Scientist: The target is a GyrI-like domain-containing protein from Chitinophagaceae, possibly just one domain of it: MQVKTMPPMTVLYYTTKTTFAGLEEIIGKVPQQLQNEANRLQLFISGPQYWFYFGADGKPDTEFTLEVALPVKGDVNQATGYQFKHLSPFKCVAATHEGGWDQLHLTYGKIIPWLFSQGMQMANDLECREMYVNVDFDEQENNLTEVLVGIK

The starting binder is a nanobody: QVQLVESGGGPVEAGGSLRLSCAASGRISPDIILAWFRQAPGKEREFLSVLRWIDGETSIADSVKGRFTMSRDPAKITVYLQMNGLKPEDTAVYYCAAYYVITSDGGGGHKLYADWGQGTQVTVSS

The two are predicted to dock like this:
Amino acid sequence: MQVKTMPPMTVLYYTTKTTFAGLEEIIGKVPQQLQNEANRLQLFISGPQYWFYFGADGKPDTEFTLEVALPVKGDVNQATGYQFKHLSPFKCVAATHEGGWDQLHLTYGKIIPWLFSQGMQMANDLECREMYVNVDFDEQENNLTEVLVGIK
Amino acid sequence: QVQLVESGGGPVEAGGSLRLSCAASGRISPDIILAWFRQAPGKEREFLSVLRWIDGETSIADSVKGRFTMSRDPAKITVYLQMNGLKPEDTAVYYCAAYYVITSDGGGGHKLYADWGQGTQVTVSS
């Protein structure tokens, strides 16, 4: 576990309203489309992608806002079918998750009791971020995902 | 969504004891995290204790360590807060909270949720 403040960054991002049922199509397309667009715009890709979830309640048919965000540097005033935004610093507790993404909940189960034991409070909006540091589609045990739980 | 019902509050004399219960129901994963908080009038909500359901591991806030103990009943998704040596400053509404993660199908992305009970009043007379 590590307490840190993620630096501010600019992202090229896709946003949509979706349900859990709709996520499979997005997962199959948008990550690569963002990378292709950043390359077309001659932007420097400065880190792994993040997924942000807003308004989900855990039910499969509830509509929520999804953002898929790619950190970039360069000329962000260019025309694009995607969007740019600047993310403010993000105060969090971080831990690395090794292995398959179906097990990511176990890493949250380590972070949350730990942050309480340290006298911390979670952010009011319960913001979390997941950085896909290493992705291996053939050997999911080789995946590395950094889990970031927002704190006050 | 997880539904939480607290019980066991009420009036108690200083030096006395109470046991609070929190029954959890609904969509429960084995990895659910259950916690006790309290809020006195005009004060911020204060963390008291947390229990990780899958292995029963607990942590207690320093302010109540030695007086309060958290435990569980594995046969039903229920956690307890045993409160001993109660003082007038322990007067508050006591809340149970559940933290859990729902994984999207197809991998990637998790959403952290928190659900809260309605609270139970504890009033400690001097």

Where do they meet?

Colleague: The nanobody's CDR1, CDR2 and framework lie against a target helix running from about His105 to Phe116. CDR3 touches that helix too, and reaches the strand carrying target Glu130 and the loop around target Gly58. Numbering is sequential along each chain, not by an antibody scheme. All structures and outcomes here are computed, and none has been confirmed by experiment.

Scientist: Call the best design so far the template. The first trial puts tyrosine in place of Ile102, a CDR3 residue resting on target Phe20 and Gly58. What happens?

Colleague: The modelled interaction gets weaker, and the template stays. No reliable pose emerges, so it is only an inference that the ring is too bulky.

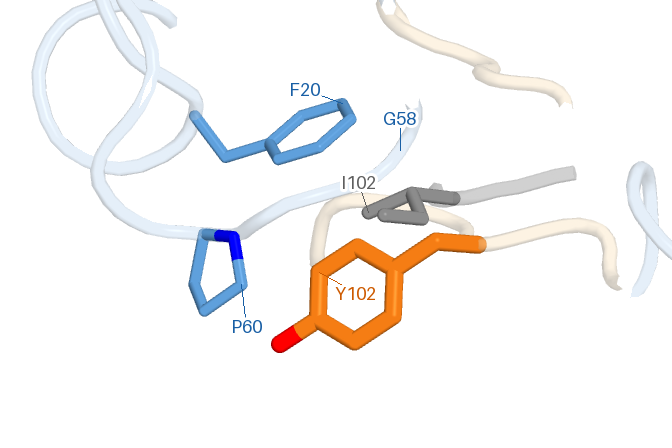
Tyrosine (orange) in place of binder Ile102 (gray), with target Phe20, Gly58 and Pro60 in blue. Only one of the repeated predictions is pictured each time, with dashes for its possible hydrogen bonds; a bond that most other predictions lack is treated as absent in the text.

Scientist: What about tryptophan in place of Lys111 in CDR3? The lysine just grazes target Tyr53 and Asp125.

Colleague: That is predicted to diminish binding, and the nanobody's placement becomes uncertain. A position with little contact may still lack room for a large ring.

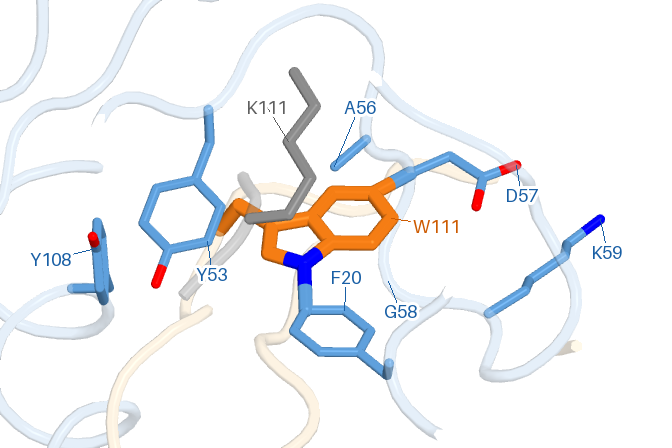
Tryptophan in place of binder Lys111, with target Tyr53, Ala56 and Asp57.

Scientist: Suppose we combine phenylalanine in place of that Lys111 with tyrosine in place of Gly108, a CDR3 residue brushing target Tyr53, Trp101, Glu130 and Tyr132.

Colleague: The modelled interaction gets weaker, so neither is kept. Without a dependable pose, I can't say which replacement is responsible.

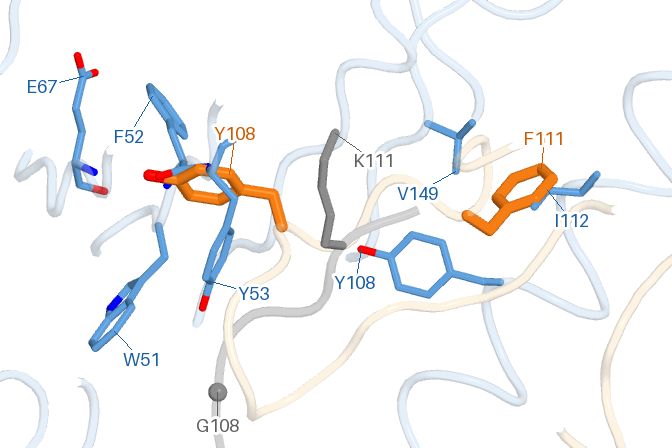
Phenylalanine and tyrosine in place of binder Lys111 and Gly108, overlaid on the earlier pose, with target Trp51 and Tyr53.

Scientist: In CDR3, Tyr99 lies against target Phe116 and Met122, while Tyr113 covers target Ala56 to Gly58 and hydrogen-bonds to that backbone. How about histidine in place of Tyr99 and phenylalanine in place of Tyr113?

Colleague: Together they are predicted to diminish binding, and both tyrosines stay. The pose is unresolved. Histidine offers less hydrophobic surface and phenylalanine lacks the hydroxyl, so either could matter.

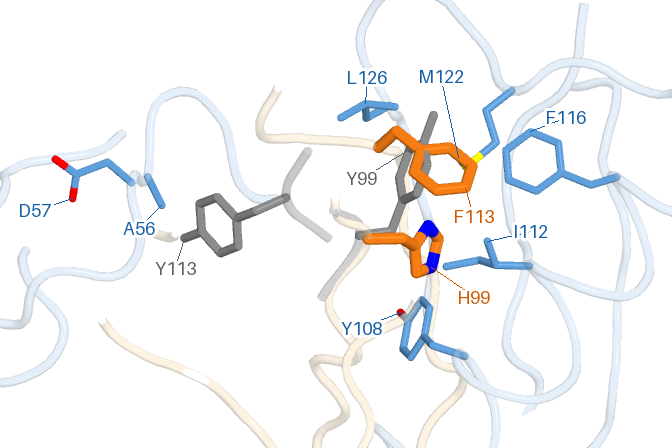
Histidine and phenylalanine in place of binder Tyr99 and Tyr113, overlaid on the earlier pose, with target Ala56, Phe116 and Met122.

Scientist: And asparagine in place of Ser104, where CDR3 skims target Phe20 and Leu23?

Colleague: The modelled interaction gets stronger, and this becomes the template. Asn104 settles against target Phe20, probably helped by its longer reach. Binder His110 also shifts its packing from target Tyr108 to Trp101.

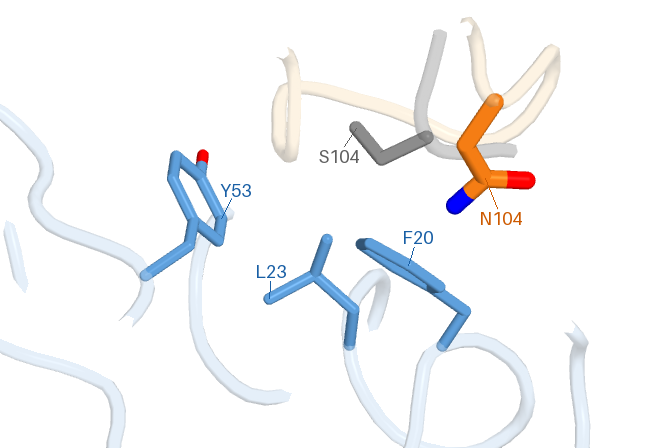
Asparagine in place of binder Ser104, with target Phe20, Leu23 and Tyr53.

Scientist: Next door, binder Thr103 has faint contact with target Trp101, Asp102 and His105. What does valine in its place do?

Colleague: Predicted binding is about unchanged, so threonine stays. Valine leans on target His105, and the backbone of binder Gly109 gains a hydrogen bond to target Glu130, but these contacts bring no evident benefit.

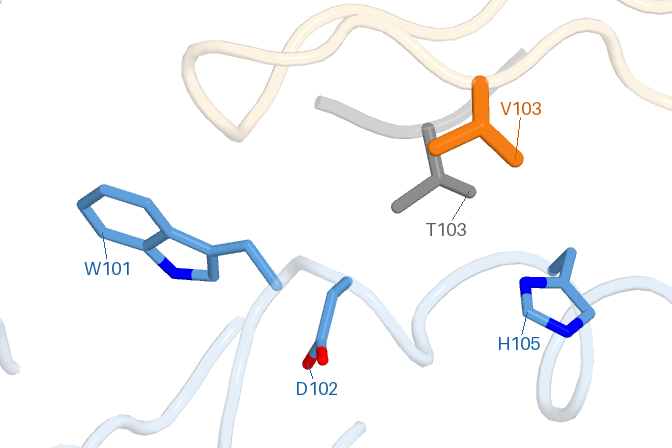
Valine in place of binder Thr103, with target Trp101, Asp102 and His105.

Scientist: Take isoleucine in place of Tyr99 with lysine in place of His110, both in CDR3. The tyrosine meets target Phe116 and Met122. The histidine sits among target Trp101, Leu104 and Glu130, hydrogen-bonding to the Trp101 backbone.

Colleague: The modelled interaction gets much weaker, and the pair is dropped. No trustworthy pose remains. Losing either ring could spoil the fit.

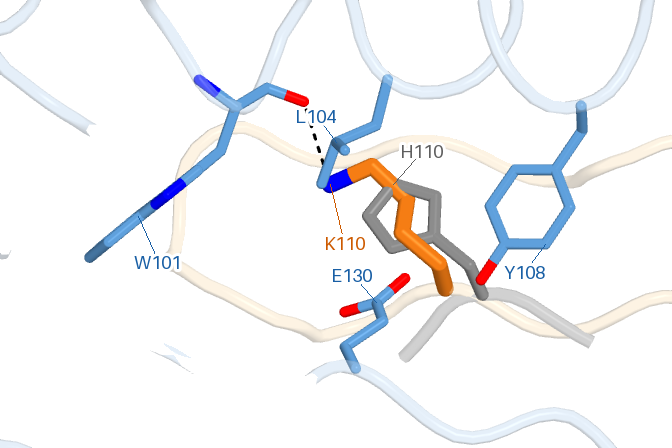
Lysine in place of binder His110, with target Trp101, Leu104 and Glu130.

Scientist: What about isoleucine in place of Gly109 in CDR3, whose backbone hydrogen-bonds to target Tyr53?

Colleague: It is predicted to boost binding and joins the template. Ile109 packs against target Leu23 and Tyr53. Covering that hydrophobic surface seems to outweigh losing the hydrogen bond and the packing of binder His110 against target Trp101.

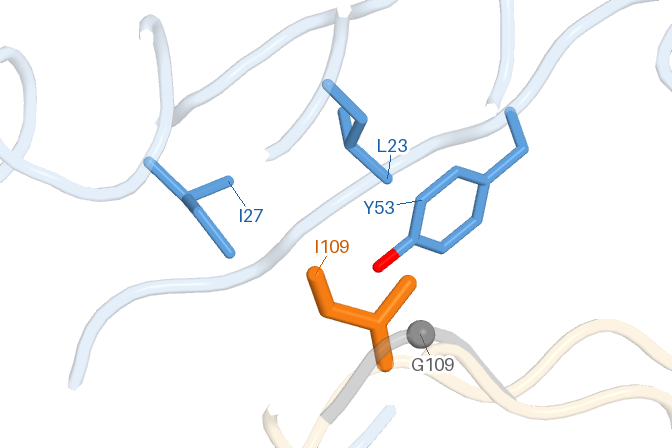
Isoleucine in place of binder Gly109, the old binder overlaid on the new pose, with target Leu23, Ile27 and Tyr53.

Scientist: Now valine in place of Ile102 and tyrosine in place of Gly108. In this template's CDR3, the isoleucine touches target Gly58, and the glycine's backbone hydrogen-bonds to target Tyr132.

Colleague: The modelled interaction gets stronger, and both carry forward. Val102 meets target Asp57. The new tyrosine rests on target Ile27 and Trp101, its backbone bonding to target Tyr53, and binder Ile109 gains target Phe64. Added hydrophobic contact may explain it, though neither replacement can be credited alone.

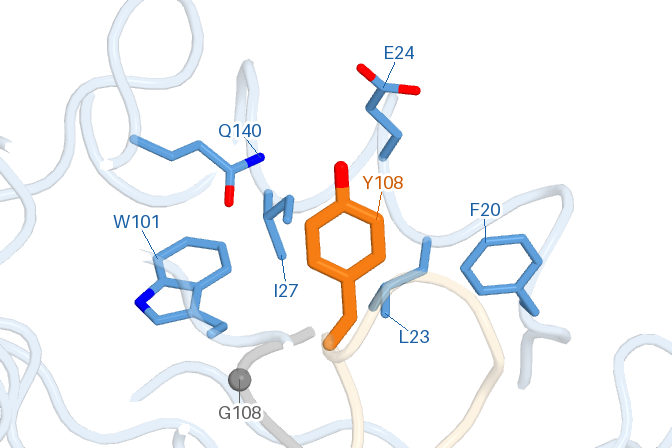
Tyrosine in place of binder Gly108, the old binder overlaid on the new pose, with target Ile27 and Trp101.

Scientist: What does asparagine in place of binder Tyr99 do, where the ring contacts target Phe116 and Met122?

Colleague: It is predicted to diminish binding sharply and is discarded. The pose is uncertain, but a small polar group probably cannot cover that greasy patch. The paired trials at this position also fit a preference for tyrosine.

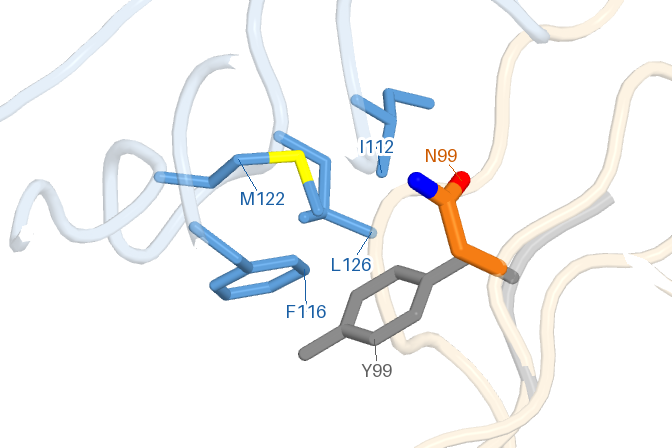
Asparagine in place of binder Tyr99, overlaid on the earlier pose, with target Phe116 and Met122.

Scientist: And valine in place of Gly107, where CDR3 lightly touches target Trp101 and Asp102?

Colleague: The modelled interaction gets weaker, so glycine stays. Valine finds no consistent partner, and binder Val101 loses target His105. The loop may need glycine's flexibility here.

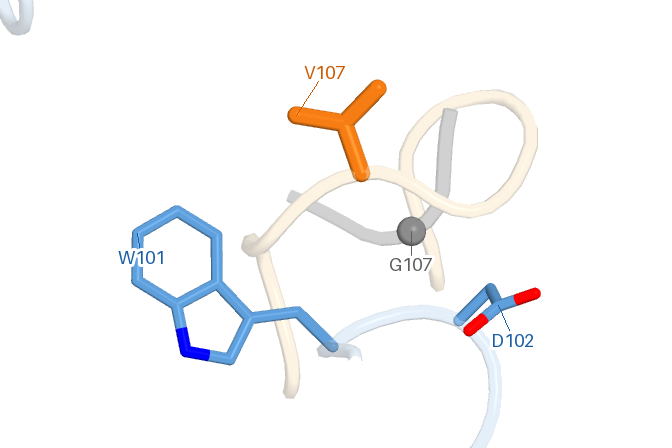
Valine in place of binder Gly107, with target Trp101 and Asp102.

Scientist: Over in CDR1, how about tryptophan in place of Asp31, which sits against target His105?

Colleague: That is predicted to diminish binding and is not kept. Tryptophan hydrogen-bonds to target His105 and packs against both it and target Leu106, so the contacts don't explain the loss.

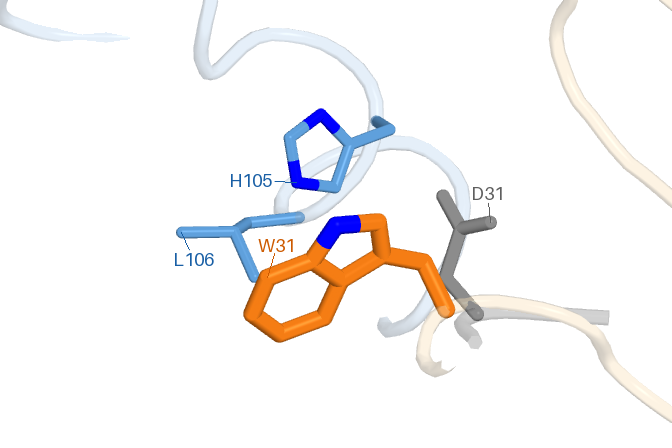
Tryptophan in place of binder Asp31, with target His105 and Leu106.

Scientist: Val101 in CDR3 nestles against target His105 and Tyr108. What if glutamine takes its place?

Colleague: The modelled interaction gets far weaker, leaving the template as it is. There is no convincing pose, but a longer, polar side chain plausibly fits badly against those rings.

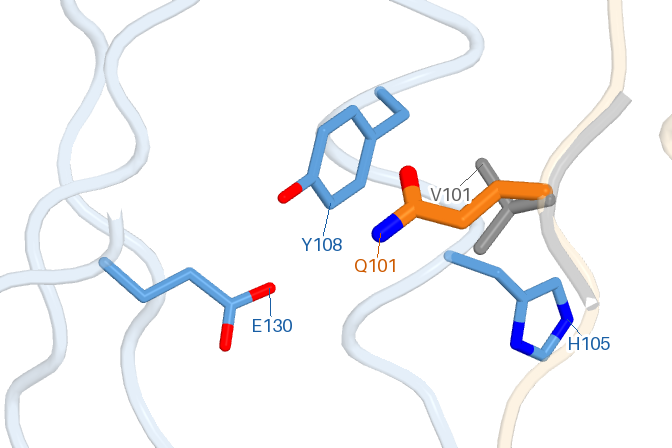
Glutamine in place of binder Val101, overlaid on the earlier pose, with target His105, Tyr108 and Glu130.

Scientist: And asparagine in place of Ile33, the CDR1 residue on target Ile112 and Pro113?

Colleague: It is predicted to diminish binding greatly, so isoleucine stays. The complex has no settled arrangement. Those nonpolar target side chains likely offer an amide little.

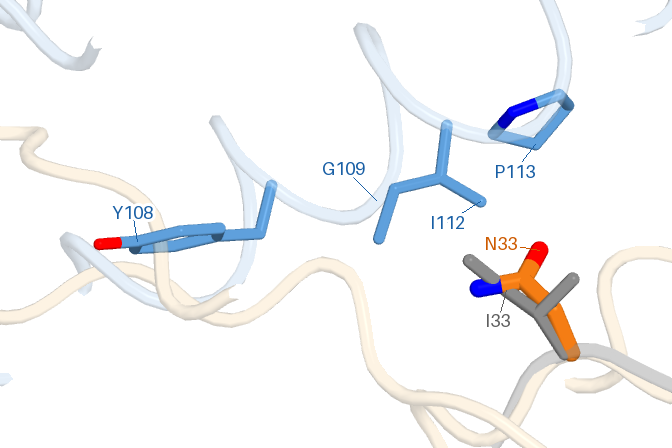
Asparagine in place of binder Ile33, overlaid on the earlier pose, with target Ile112 and Pro113.

Scientist: Consider histidine in place of Lys111 with lysine in place of Leu112, in CDR3. Lys111 grazes target Tyr53 and Ala56, and Leu112 contacts target Ile112 and Cys128.

Colleague: The modelled interaction gets much weaker, and neither is adopted. No pose is reliable. A charge at leucine's hydrophobic contact could be costly, but the histidine may contribute too.

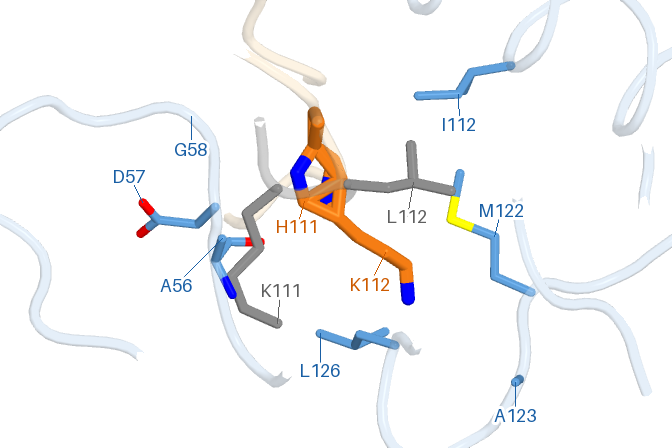
Histidine and lysine in place of binder Lys111 and Leu112, with target Ala56, Ile112 and Leu126.

Scientist: What about tyrosine in place of binder Ile33, against target Ile112 and Pro113?

Colleague: This is predicted to diminish binding severely and is set aside. The placement is again doubtful. Taken with the asparagine result, it suggests the spot needs something both nonpolar and compact.

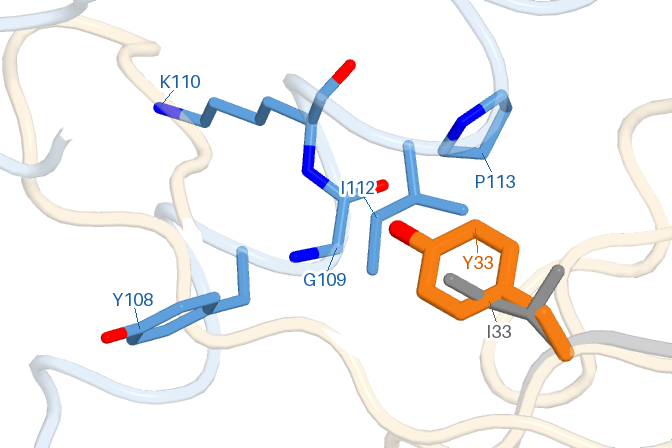
Tyrosine in place of binder Ile33, overlaid on the earlier pose, with target Gly109, Ile112 and Pro113.

Scientist: And glutamine in place of binder Lys111, with its slight contact to target Tyr53 and Ala56?

Colleague: The modelled interaction gets much stronger, making this the template. Gln111 hydrogen-bonds to the backbone of target Phe54 and lies against target Phe64. A slim, neutral amide may suit this strand better than a charge or a ring.

Other contacts move too. Binder Gln1 gains packing and a backbone bond with target Gly58, and binder Ser59 meets target Ser117. Binder Val102 loses target Asp57, while binder Tyr108 loses target Ile27 and its bond to Tyr53. The gain may therefore be more than local.

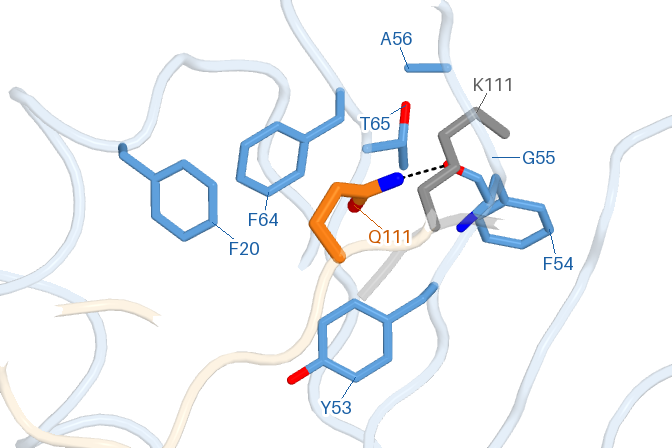
Glutamine in place of binder Lys111, with target Tyr53, Phe54 and Phe64.

Scientist: How about histidine in place of Tyr108 and serine in place of Asp115, in CDR3? The tyrosine now touches target Trp51, and the aspartate hydrogen-bonds to the backbone of target Gly58.

Colleague: The pair is predicted to diminish binding, so the template holds. Histidine keeps target Trp51, adds Trp101 and bonds through its backbone to target Tyr53. But serine hardly reaches target Gly58, and binder Gly107 loses a backbone bond with target Asp102. The lost bonds may outweigh the gains, though the replacements can't be separated.

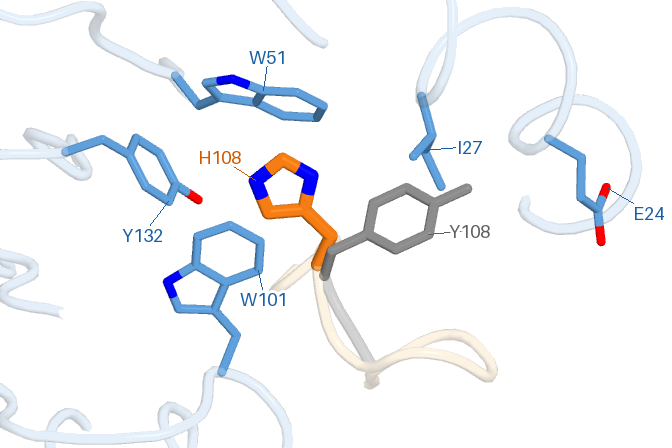
Histidine in place of binder Tyr108, with target Trp51 and Trp101.

Scientist: Which design comes out best overall?

Colleague: The one carrying Val102, Asn104, Tyr108, Ile109 and Gln111, all in CDR3. Its modelled interaction is far stronger than the starting design's, and its interface is predicted with confidence: QVQLVESGGGPVEAGGSLRLSCAASGRISPDIILAWFRQAPGKEREFLSVLRWIDGETSIADSVKGRFTMSRDPAKITVYLQMNGLKPEDTAVYYCAAYYVVTNDGGYIHQLYADWGQGTQVTVSS

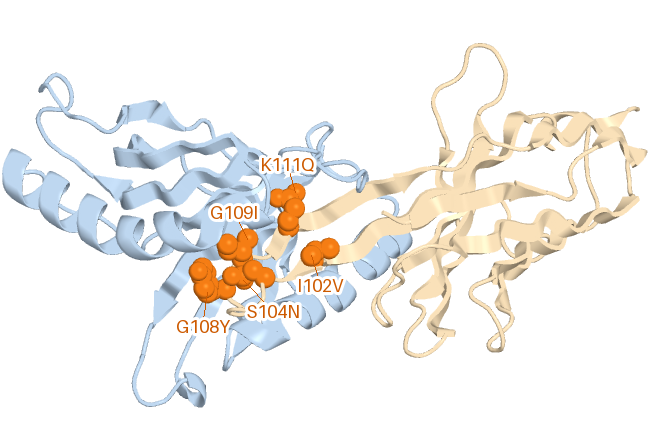
The final complex, with the target pale blue, the binder pale orange and the changed side chains as orange spheres.

Scientist: So what does this target want from a binder?

Colleague: The predictions favor hydrophobic cover along the target helix. That means compact binder Ile33 on target Ile112 and Pro113, binder Val101 on target His105 and Tyr108, and aromatic binder Tyr99 on target Phe116 and Met122. Binder Phe37, Phe47, His110 and Leu112 also carry contacts, though no trial isolates them.

Elsewhere in CDR3, they favor an aliphatic side chain at 109 against target Leu23 and Tyr53, an amide at 104 beside target Phe20 and Glu24, and especially glutamine at 111 to reach the backbone of target Phe54.

They disfavor amides at binder positions 33, 99 and 101, large rings at 31, 33, 102 and 111, and valine in place of Gly107. Matching each patch's size and polarity appears to matter more than simply adding contacts.